How does an antibody grip a surface crowded with positive charge? This site on a DUF6471 domain-containing protein from Mesorhizobium sp. is built from lysine- and arginine-rich helices and their adjoining loops. Each of those side chains has a charged tip on a greasy stem, and a binder must accommodate both.

The target sequence: MKAKDWNAEAKRVLKATLKRRGVTYAQLCDLLIQMGVSETEANLKNKISRGGFSFAFCLQCMAAIGDDSIYLGRDYMIEVDLQF

The starting antibody Fv: VH: DVQLQESGPSLVKPSQTLSLTCSVTGDLISNSAWSWIRKFPGNRLEYMGYVDYEDDIYYNPSLKSRISITRDTSKNQYYLDLNSVTTEDTATYYCANIPFNYWGQGTLVTVSA VL: DIVLTQSPATLSVTPGNSVSLSCRASQSIRKYLHWYQQKSHESPRLLIKFTKELMSGIPSRFSGSGSGTDFTLSINSVETEDFGMYFCQQTKILPLTFGGGTKLEIK

This is the structural model for those sequences.
Amino acid sequence: MKAKDWNAEAKRVLKATLKRRGVTYAQLCDLLIQMGVSETEANLKNKISRGGFSFAFCLQCMAAIGDDSIYLGRDYMIEVDLQF
Amino acid sequence: DVQLQESGPSLVKPSQTLSLTCSVTGDLISNSAWSWIRKFPGNRLEYMGYVDYEDDIYYNPSLKSRISITRDTSKNQYYLDLNSVTTEDTATYYCANIPFNYWGQGTLVTVSA
Amino acid sequence: DIVLTQSPATLSVTPGNSVSLSCRASQSIRKYLHWYQQKSHESPRLLIKFTKELMSGIPSRFSGSGSGTDFTLSINSVETEDFGMYFCQQTKILPLTFGGGTKLEIK
Repeated sequence: MKAKDWNAEAKRVLKATLKRRGVTYAQLCDLLIQMGVSETEANLKNKISRGGFSFAFCLQCMAAIGDDSIYLGRDYMIEVDLQF
Repeated sequence: DVQLQESGPSLVKPSQTLSLTCSVTGDLISNSAWSWIRKFPGNRLEYMGYVDYEDDIYYNPSLKSRISITRDTSKNQYYLDLNSVTTEDTATYYCANIPFNYWGQGTLVTVSA
Repeated sequence: DIVLTQSPATLSVTPGNSVSLSCRASQSIRKYLHWYQQKSHESPRLLIKFTKELMSGIPSRFSGSGSGTDFTLSINSVETEDFGMYFCQQTKILPLTFGGGTKLEIK
């Protein structure tokens, strides 16, 4: 049985959410700074790309873009094969 | 304020390539993801695909291998190429951003011998 | 692909009355359903995103509801400027798909 890559899953979930809202990394960075979160666009991009970000970071991003939900499984704005 | 404008030929012969340009003013195309959508006679809308600010691309499988979407940030334009067209590709073609709050006015392309 | 079925195909209404337009999805699309208006010779105009989030500049007589597979666009006290085509769209899974539309026309 192959282990699920949870970092890739986290990346896909967050990127799909940003794309549905039409939010770029630059815009997300500005929104996070407005909330009092210290970030740079470069650090943001790297953190999202690795997928190992904290749940607290994910919540900050959701609050910044005004989204109140996270869904597991087939819930992406890209083609997805992952099922739970 | 953001404006999108489609341009290109209104008549294309079967088997040729349909090529359209979307010109964007009021914002940089590097700041968003950009789509092509078409509306067939009879009001059926079809999502064709996108190119985003990272040059990631999606193409609708229904258009498989026939479609290409590219962009040129120096001209603030993005493009649609649809190869090997038939009369079934006759439609009004729209460019739009994601999340679809800005649309071009649309351009009718007729495929006819 | 996710199929969105809109009903009715045509809805005739006297201005001042209220109407509801239906969109049903072939599988759950959760909240990722959006509503557009398109008048003759115009491009689509986004009215409501994510089921119920009214776009800036859209009159409060428009509202959206539903979840999962069944969605409704409601217009309270229809005005003459509201006549035209209405489309739903899903953004849960690619390819993004649209409903077949409902024509709202004057009775």

None of these antibodies has been made or assayed; all structures and binding effects are predictions. Numbering is sequential along each chain, and every variant is built on the best so far, the working design.

## Heavy-chain 31 and 53

What does heavy-chain N31R/Y53E do, given that N31 grazes target T24 and Y53 rests against T24 and Y25?

The variant outperforms the start in silico and becomes the working design. R31 still only brushes T24, and E53 keeps the Y25 contact. The antibody shifts, giving up some contacts elsewhere, while heavy-chain D52 gains a salt bridge to target K15 and heavy-chain E54 reaches target Y25 and K45. A more acidic CDR-H2 probably suits these lysines, though neither swap is tested alone.

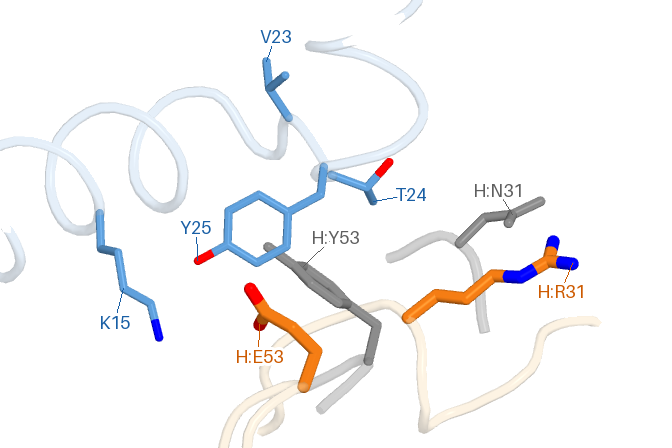
Heavy-chain N31R/Y53E near target K15, V23, T24 and Y25, with old side chains gray, new ones orange and target residues blue. In every panel, a dashed line is a polar contact in that particular model; a bond that most other predictions lack is treated as absent in the text.

## Heavy-chain 98 and 99

In CDR-H3, I98 lies against target K19 and P99 against G22. How does heavy-chain I98L/P99S fare?

Predicted affinity is far lower, and no reliable pose emerges. Losing proline's rigid ring may loosen the loop in this setting.

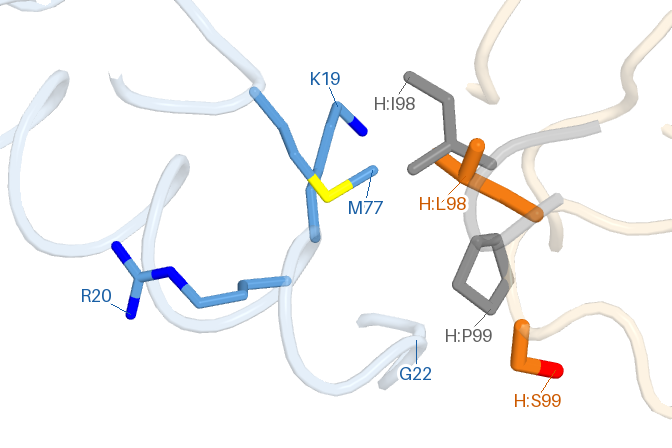
Heavy-chain I98L/P99S beside target K19, R20, G22 and M77.

## Aromatics in CDR-H2

What follows from heavy-chain E53W/E54F with light-chain K31H/T91Q? Both glutamates touch target Y25, and E54 also pairs with K15. Light-chain K31 pairs with target D67, while T91 makes a backbone hydrogen bond to R20.

The modelled interaction gets much weaker. The antibody cannot be placed with confidence, but removing the charges behind those salt bridges is a plausible cause.

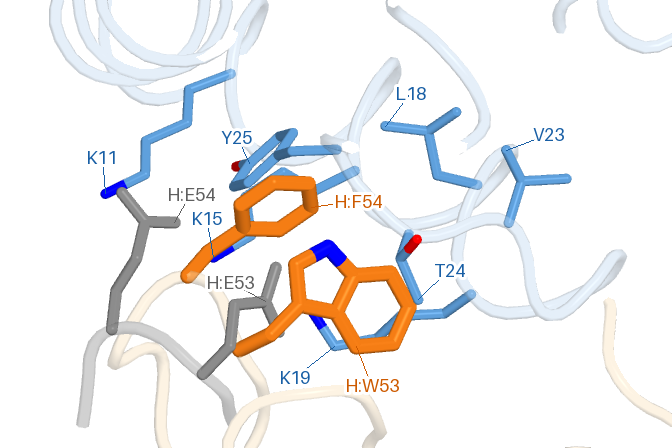
Heavy-chain E53W/E54F laid onto the earlier design's pose, near target K11, K15, K19 and Y25.

## Smaller residues at light-chain 32 and 50

Light-chain Y32 and F50 lean on target R20, and F50 on R21 too. Heavy-chain E53 touches target Y25, and D56 bridges to K11 and K15. What happens with heavy-chain E53D/D56V plus light-chain Y32N/F50L?

This variant is far inferior by the score, with no trustworthy pose. It gives up an acid facing lysines and flat rings suited to arginine, and either loss could matter.

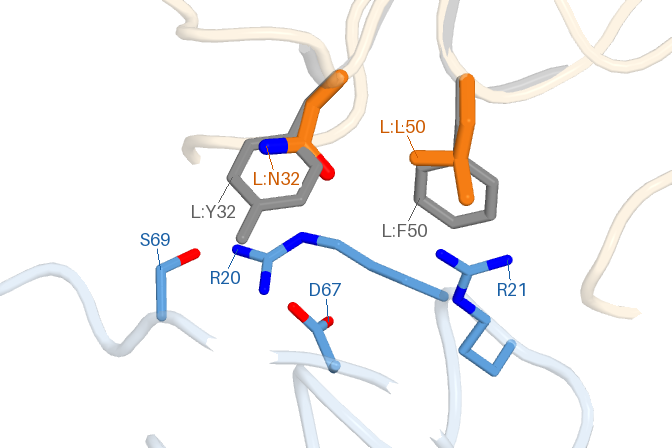
Light-chain Y32N/F50L overlaid on the earlier design's pose, with target R20, R21, D67 and S69.

## Around the arginine pair

How about light-chain Y32R/F50W/E53M? The existing rings cover target R20 and R21, and light-chain E53 forms a salt bridge with R21.

The combination is predicted to be very harmful. Its geometry is uncertain, but adding a positive charge and deleting a negative one beside arginines likely invites repulsion.

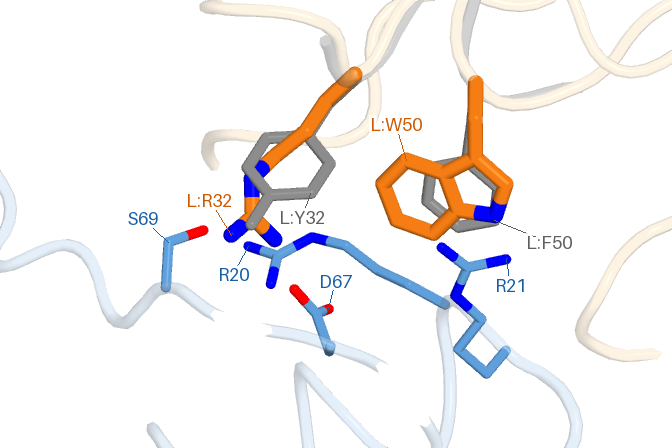
Light-chain Y32R/F50W superimposed on the earlier design's pose, beside target R20, R21, D67 and S69.

## Heavy-chain 54 and 98

What comes of the conservative heavy-chain pair E54D/I98L? E54 pairs with target K15 and touches Y25, K45 and S49, while I98 sits against K19.

Predicted affinity is higher, and both swaps enter the working design. D54 drops the hydrogen bond to S49 but holds K15 and Y25, and now forms a salt bridge with K45. L98 meets K19 as before. The shorter acid may fit better between the lysines, although leucine could contribute.

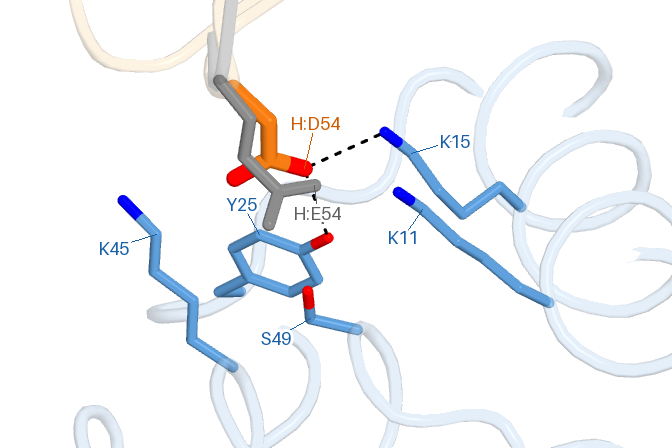
Heavy-chain E54D among target K11, K15, Y25, K45 and S49.

## CDR-L1 and heavy-chain 56

Heavy-chain D56 pairs with target K11 and K15. Light-chain K31 pairs with target D67, Y32 lies on R20, and L96 has no lasting partner. Where does heavy-chain D56N with light-chain K31R/Y32W/L96V lead?

It underperforms badly in silico and yields no dependable pose. Neutral asparagine cannot keep aspartate's salt bridges, and the bulkier CDR-L1 residues may add crowding.

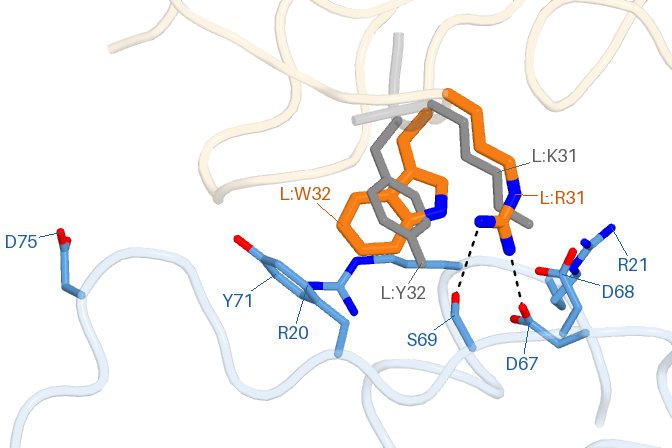
Light-chain K31R/Y32W with nearby target residues including R20, R21, D67 and Y71.

## Position 50 in each chain

What is the effect of heavy-chain Y50F with light-chain F50A? The tyrosine presses on target K19, and the light-chain phenylalanine on R20 and R21.

The modelled interaction gets weaker. Heavy-chain F50 retains the K19 contact, but light-chain A50 hardly reaches R21, and light-chain T91 loses its backbone hydrogen bond to R20. New salt bridges appear elsewhere, so the missing light-chain ring seems the likeliest cost.

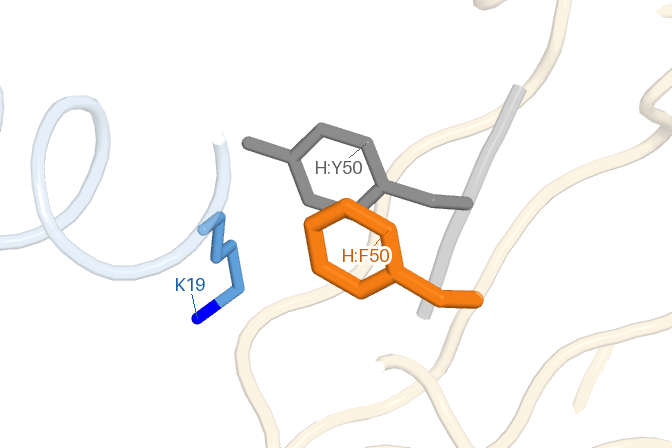
Heavy-chain Y50F next to target K19.

## Heavy-chain 50 and 54

Heavy-chain Y50 flanks target K19, while D54 engages K15, K45 and Y25. How does the site respond to heavy-chain Y50I/D54W?

Predicted affinity is much lower. No convincing pose is available to inspect, but tryptophan presumably cannot stand in for an acid between lysines.

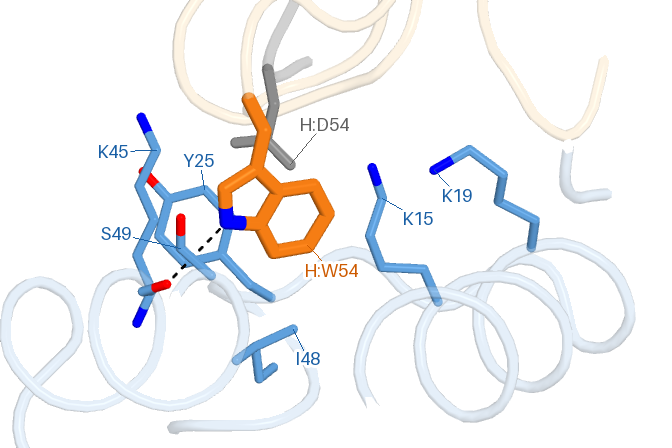
Heavy-chain D54W amid target K15, K19, Y25, K45, I48 and S49.

## Swaps across three loops

What if heavy-chain P99Q joins light-chain R30L/F50W? The proline touches target R21 and G22, the arginine Y71, and the phenylalanine R20 and R21.

The result is inferior by the score. In a shifted pose, Q99 keeps only G22, W50 keeps only R21, and L30 scarcely meets Y71. Light-chain salt bridges to target D67 and R21 also vanish, suggesting a cost spread over several contacts.

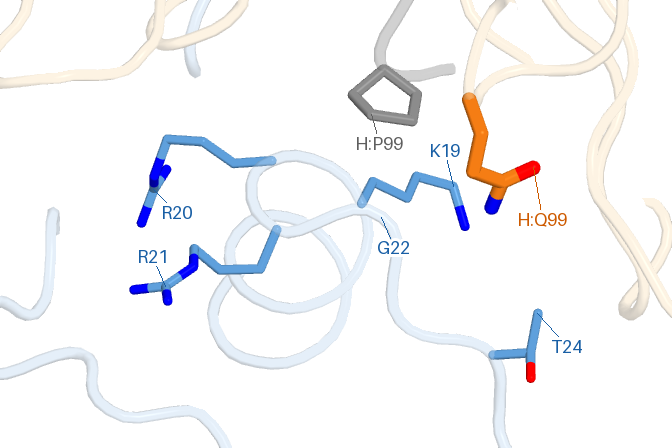
Heavy-chain P99Q near target K19, R20, R21, G22 and T24.

## Prolines in the light chain

Light-chain F50 covers target R20 and R21, and T91 makes a backbone hydrogen bond to R20. What does light-chain F50P/T91P bring?

These swaps are predicted to be strongly harmful. P50 just skims R21, P91 touches R20 without the hydrogen bond, and light-chain K31 parts from target D67. Proline offers no aromatic face and constrains the backbone, which may distort both loops.

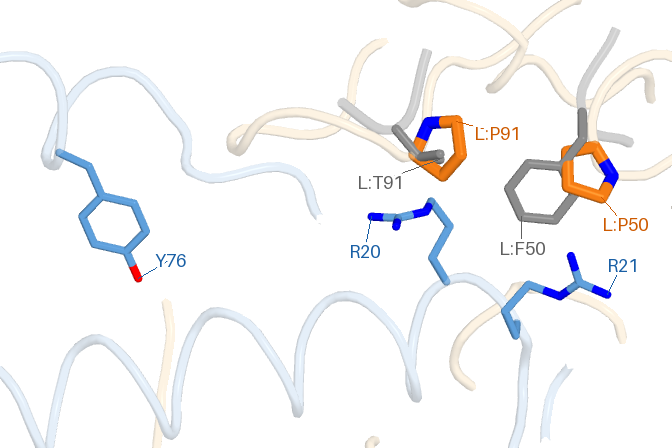
Light-chain F50P/T91P with target R20, R21 and Y76.

## Heavy-chain 33 and 56, light-chain 92

How does heavy-chain A33V/D56E with light-chain K92N compare? A33 hardly touches target K19, and D56 pairs with K11 and K15. Light-chain K92 rests on target Y71 and makes a backbone hydrogen bond to R20.

The variant is superior by the score and takes over as the working design. V33 now packs against K19, E56 preserves the salt bridges, and N92 keeps the R20 bond while leaving Y71. Heavy-chain R31 pairs with target E41, and heavy-chain E53 bonds to the Y25 backbone. Tighter heavy-chain contacts appear to outweigh the loss of light-chain salt bridges to target D67 and R21.

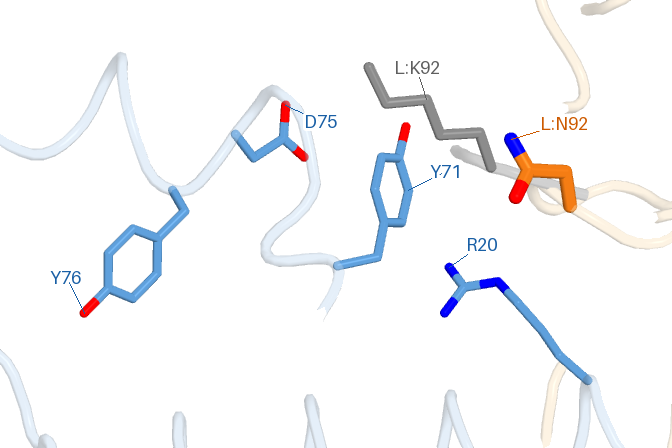
Light-chain K92N beside target R20, Y71, D75 and Y76.

## Heavy-chain 53 and 54, light-chain 92

Heavy-chain E53 and D54 both hydrogen-bond to target Y25, and D54 pairs with K15 and K45. Light-chain N92 has its backbone bond to target R20. What do heavy-chain E53V/D54W and light-chain N92E do together?

The modelled interaction becomes far weaker, leaving the pose unresolved. An extra light-chain acid probably cannot replace those removed from CDR-H2.

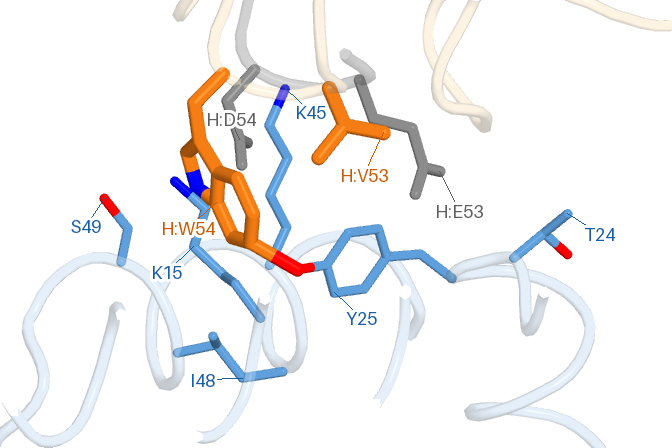
Heavy-chain E53V/D54W near target K15, T24, Y25, K45, I48 and S49.

## CDR-H3 and the light chain

What about heavy-chain P99S with light-chain K52S/T91S/L96W? P99 lies on target G22 and T91 now only grazes R20, while K52 and L96 make no consistent contact.

Predicted affinity is higher, so the working design adopts all four swaps. S99 hydrogen-bonds to the G22 backbone, W96 reaches target K19, and heavy-chain L98 spreads onto G22 and V23. The light-chain serines add no contacts, and light-chain F50 lets go of target R20.

The new bond and larger ring plausibly explain the gain. Heavy-chain L98 with S99 scored very poorly earlier, so that pair's value seems to depend on its surroundings.

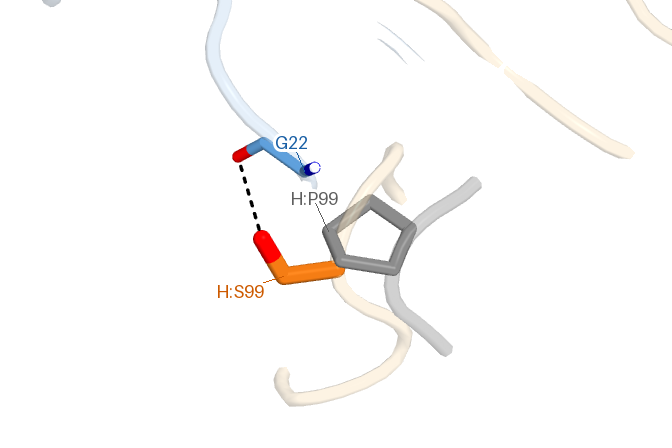
Heavy-chain P99S next to target G22.

## Heavy-chain 50 and 52

Heavy-chain Y50 lies along target K19, and D52 forms salt bridges with K15 and K19. How does heavy-chain Y50L/D52T turn out?

It underperforms in silico by a wide margin. L50 has no stable contact, and T52 only brushes K19. That lysine loses both a packing surface and a countercharge, which likely accounts for the drop.

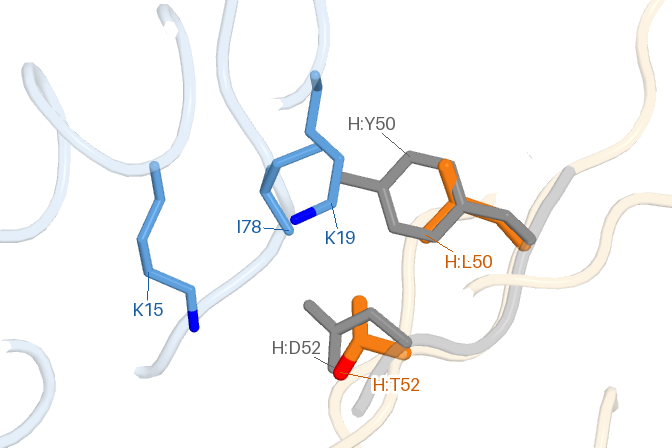
Heavy-chain Y50L/D52T with target K15, K19 and I78.

## Exchanging an acid and a ring

What happens when heavy-chain D54F accompanies light-chain F50D? The aspartate currently pairs with target K15 and bonds to Y25, and the phenylalanine rests on R21.

The exchange is predicted to be highly harmful. Yet F54 touches target K15, Y25, K45, I48 and S49, and D50 gains a salt bridge to R21, so the new contacts alone do not explain it. Covering lysines without balancing their charge may cost more than the packing returns.

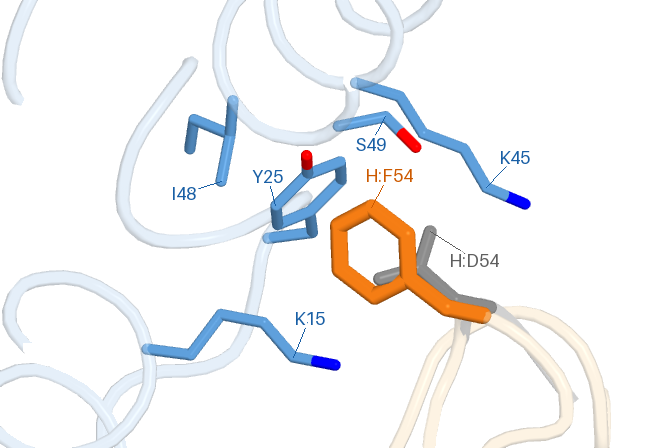
Heavy-chain D54F among target K15, Y25, K45, I48 and S49.

## What the predictions favor

The best design carries heavy-chain N31R/A33V/Y53E/E54D/D56E/I98L/P99S and light-chain K52S/T91S/K92N/L96W. Its predicted affinity is far higher than the start's, and its interface is modelled with confidence.

Its sequence: VH: DVQLQESGPSLVKPSQTLSLTCSVTGDLISRSVWSWIRKFPGNRLEYMGYVDEDDEIYYNPSLKSRISITRDTSKNQYYLDLNSVTTEDTATYYCANLSFNYWGQGTLVTVSA VL: DIVLTQSPATLSVTPGNSVSLSCRASQSIRKYLHWYQQKSHESPRLLIKFTSELMSGIPSRFSGSGSGTDFTLSINSVETEDFGMYFCQQSNILPWTFGGGTKLEIK

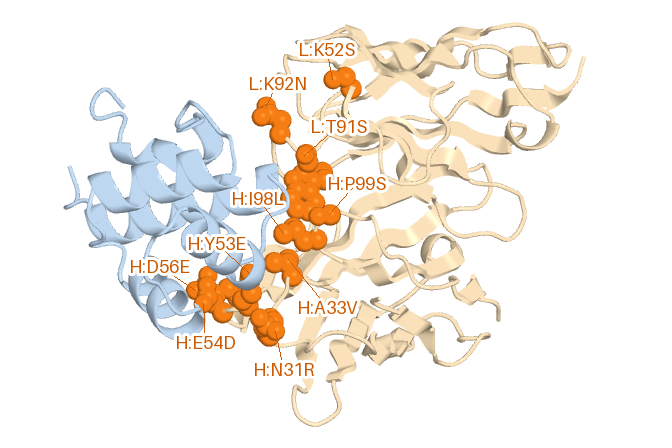
The whole final complex, with the target pale blue, the binder pale orange and side chains that differ from the start as orange spheres.

Because the swaps come in groups, preferences at single positions are inferences. The clearest is for an acidic CDR-H2: heavy-chain D52, D54 and E56 meet target K11, K15 and K19, while heavy-chain E53 bonds to the Y25 backbone. Nearby, heavy-chain R31 supplies a positive partner for target E41.

Around target K19, the predictions favor hydrophobic and aromatic walls, provided by heavy-chain V33, Y50 and L98 and light-chain W96. In that setting, a small hydrogen-bonding residue at heavy-chain 99 suits the backbone of target G22. Target R20 and R21 are best served by the rings of light-chain Y32 and F50, plus a backbone bond from light-chain 92.

The predictions argue against trading CDR-H2 acids for neutral or bulky hydrophobic residues, removing or enlarging the light-chain rings beside the arginines, and putting prolines at light-chain 50 and 91. They favor a binder that gives the lysine tips an acid and packs against the stems behind them.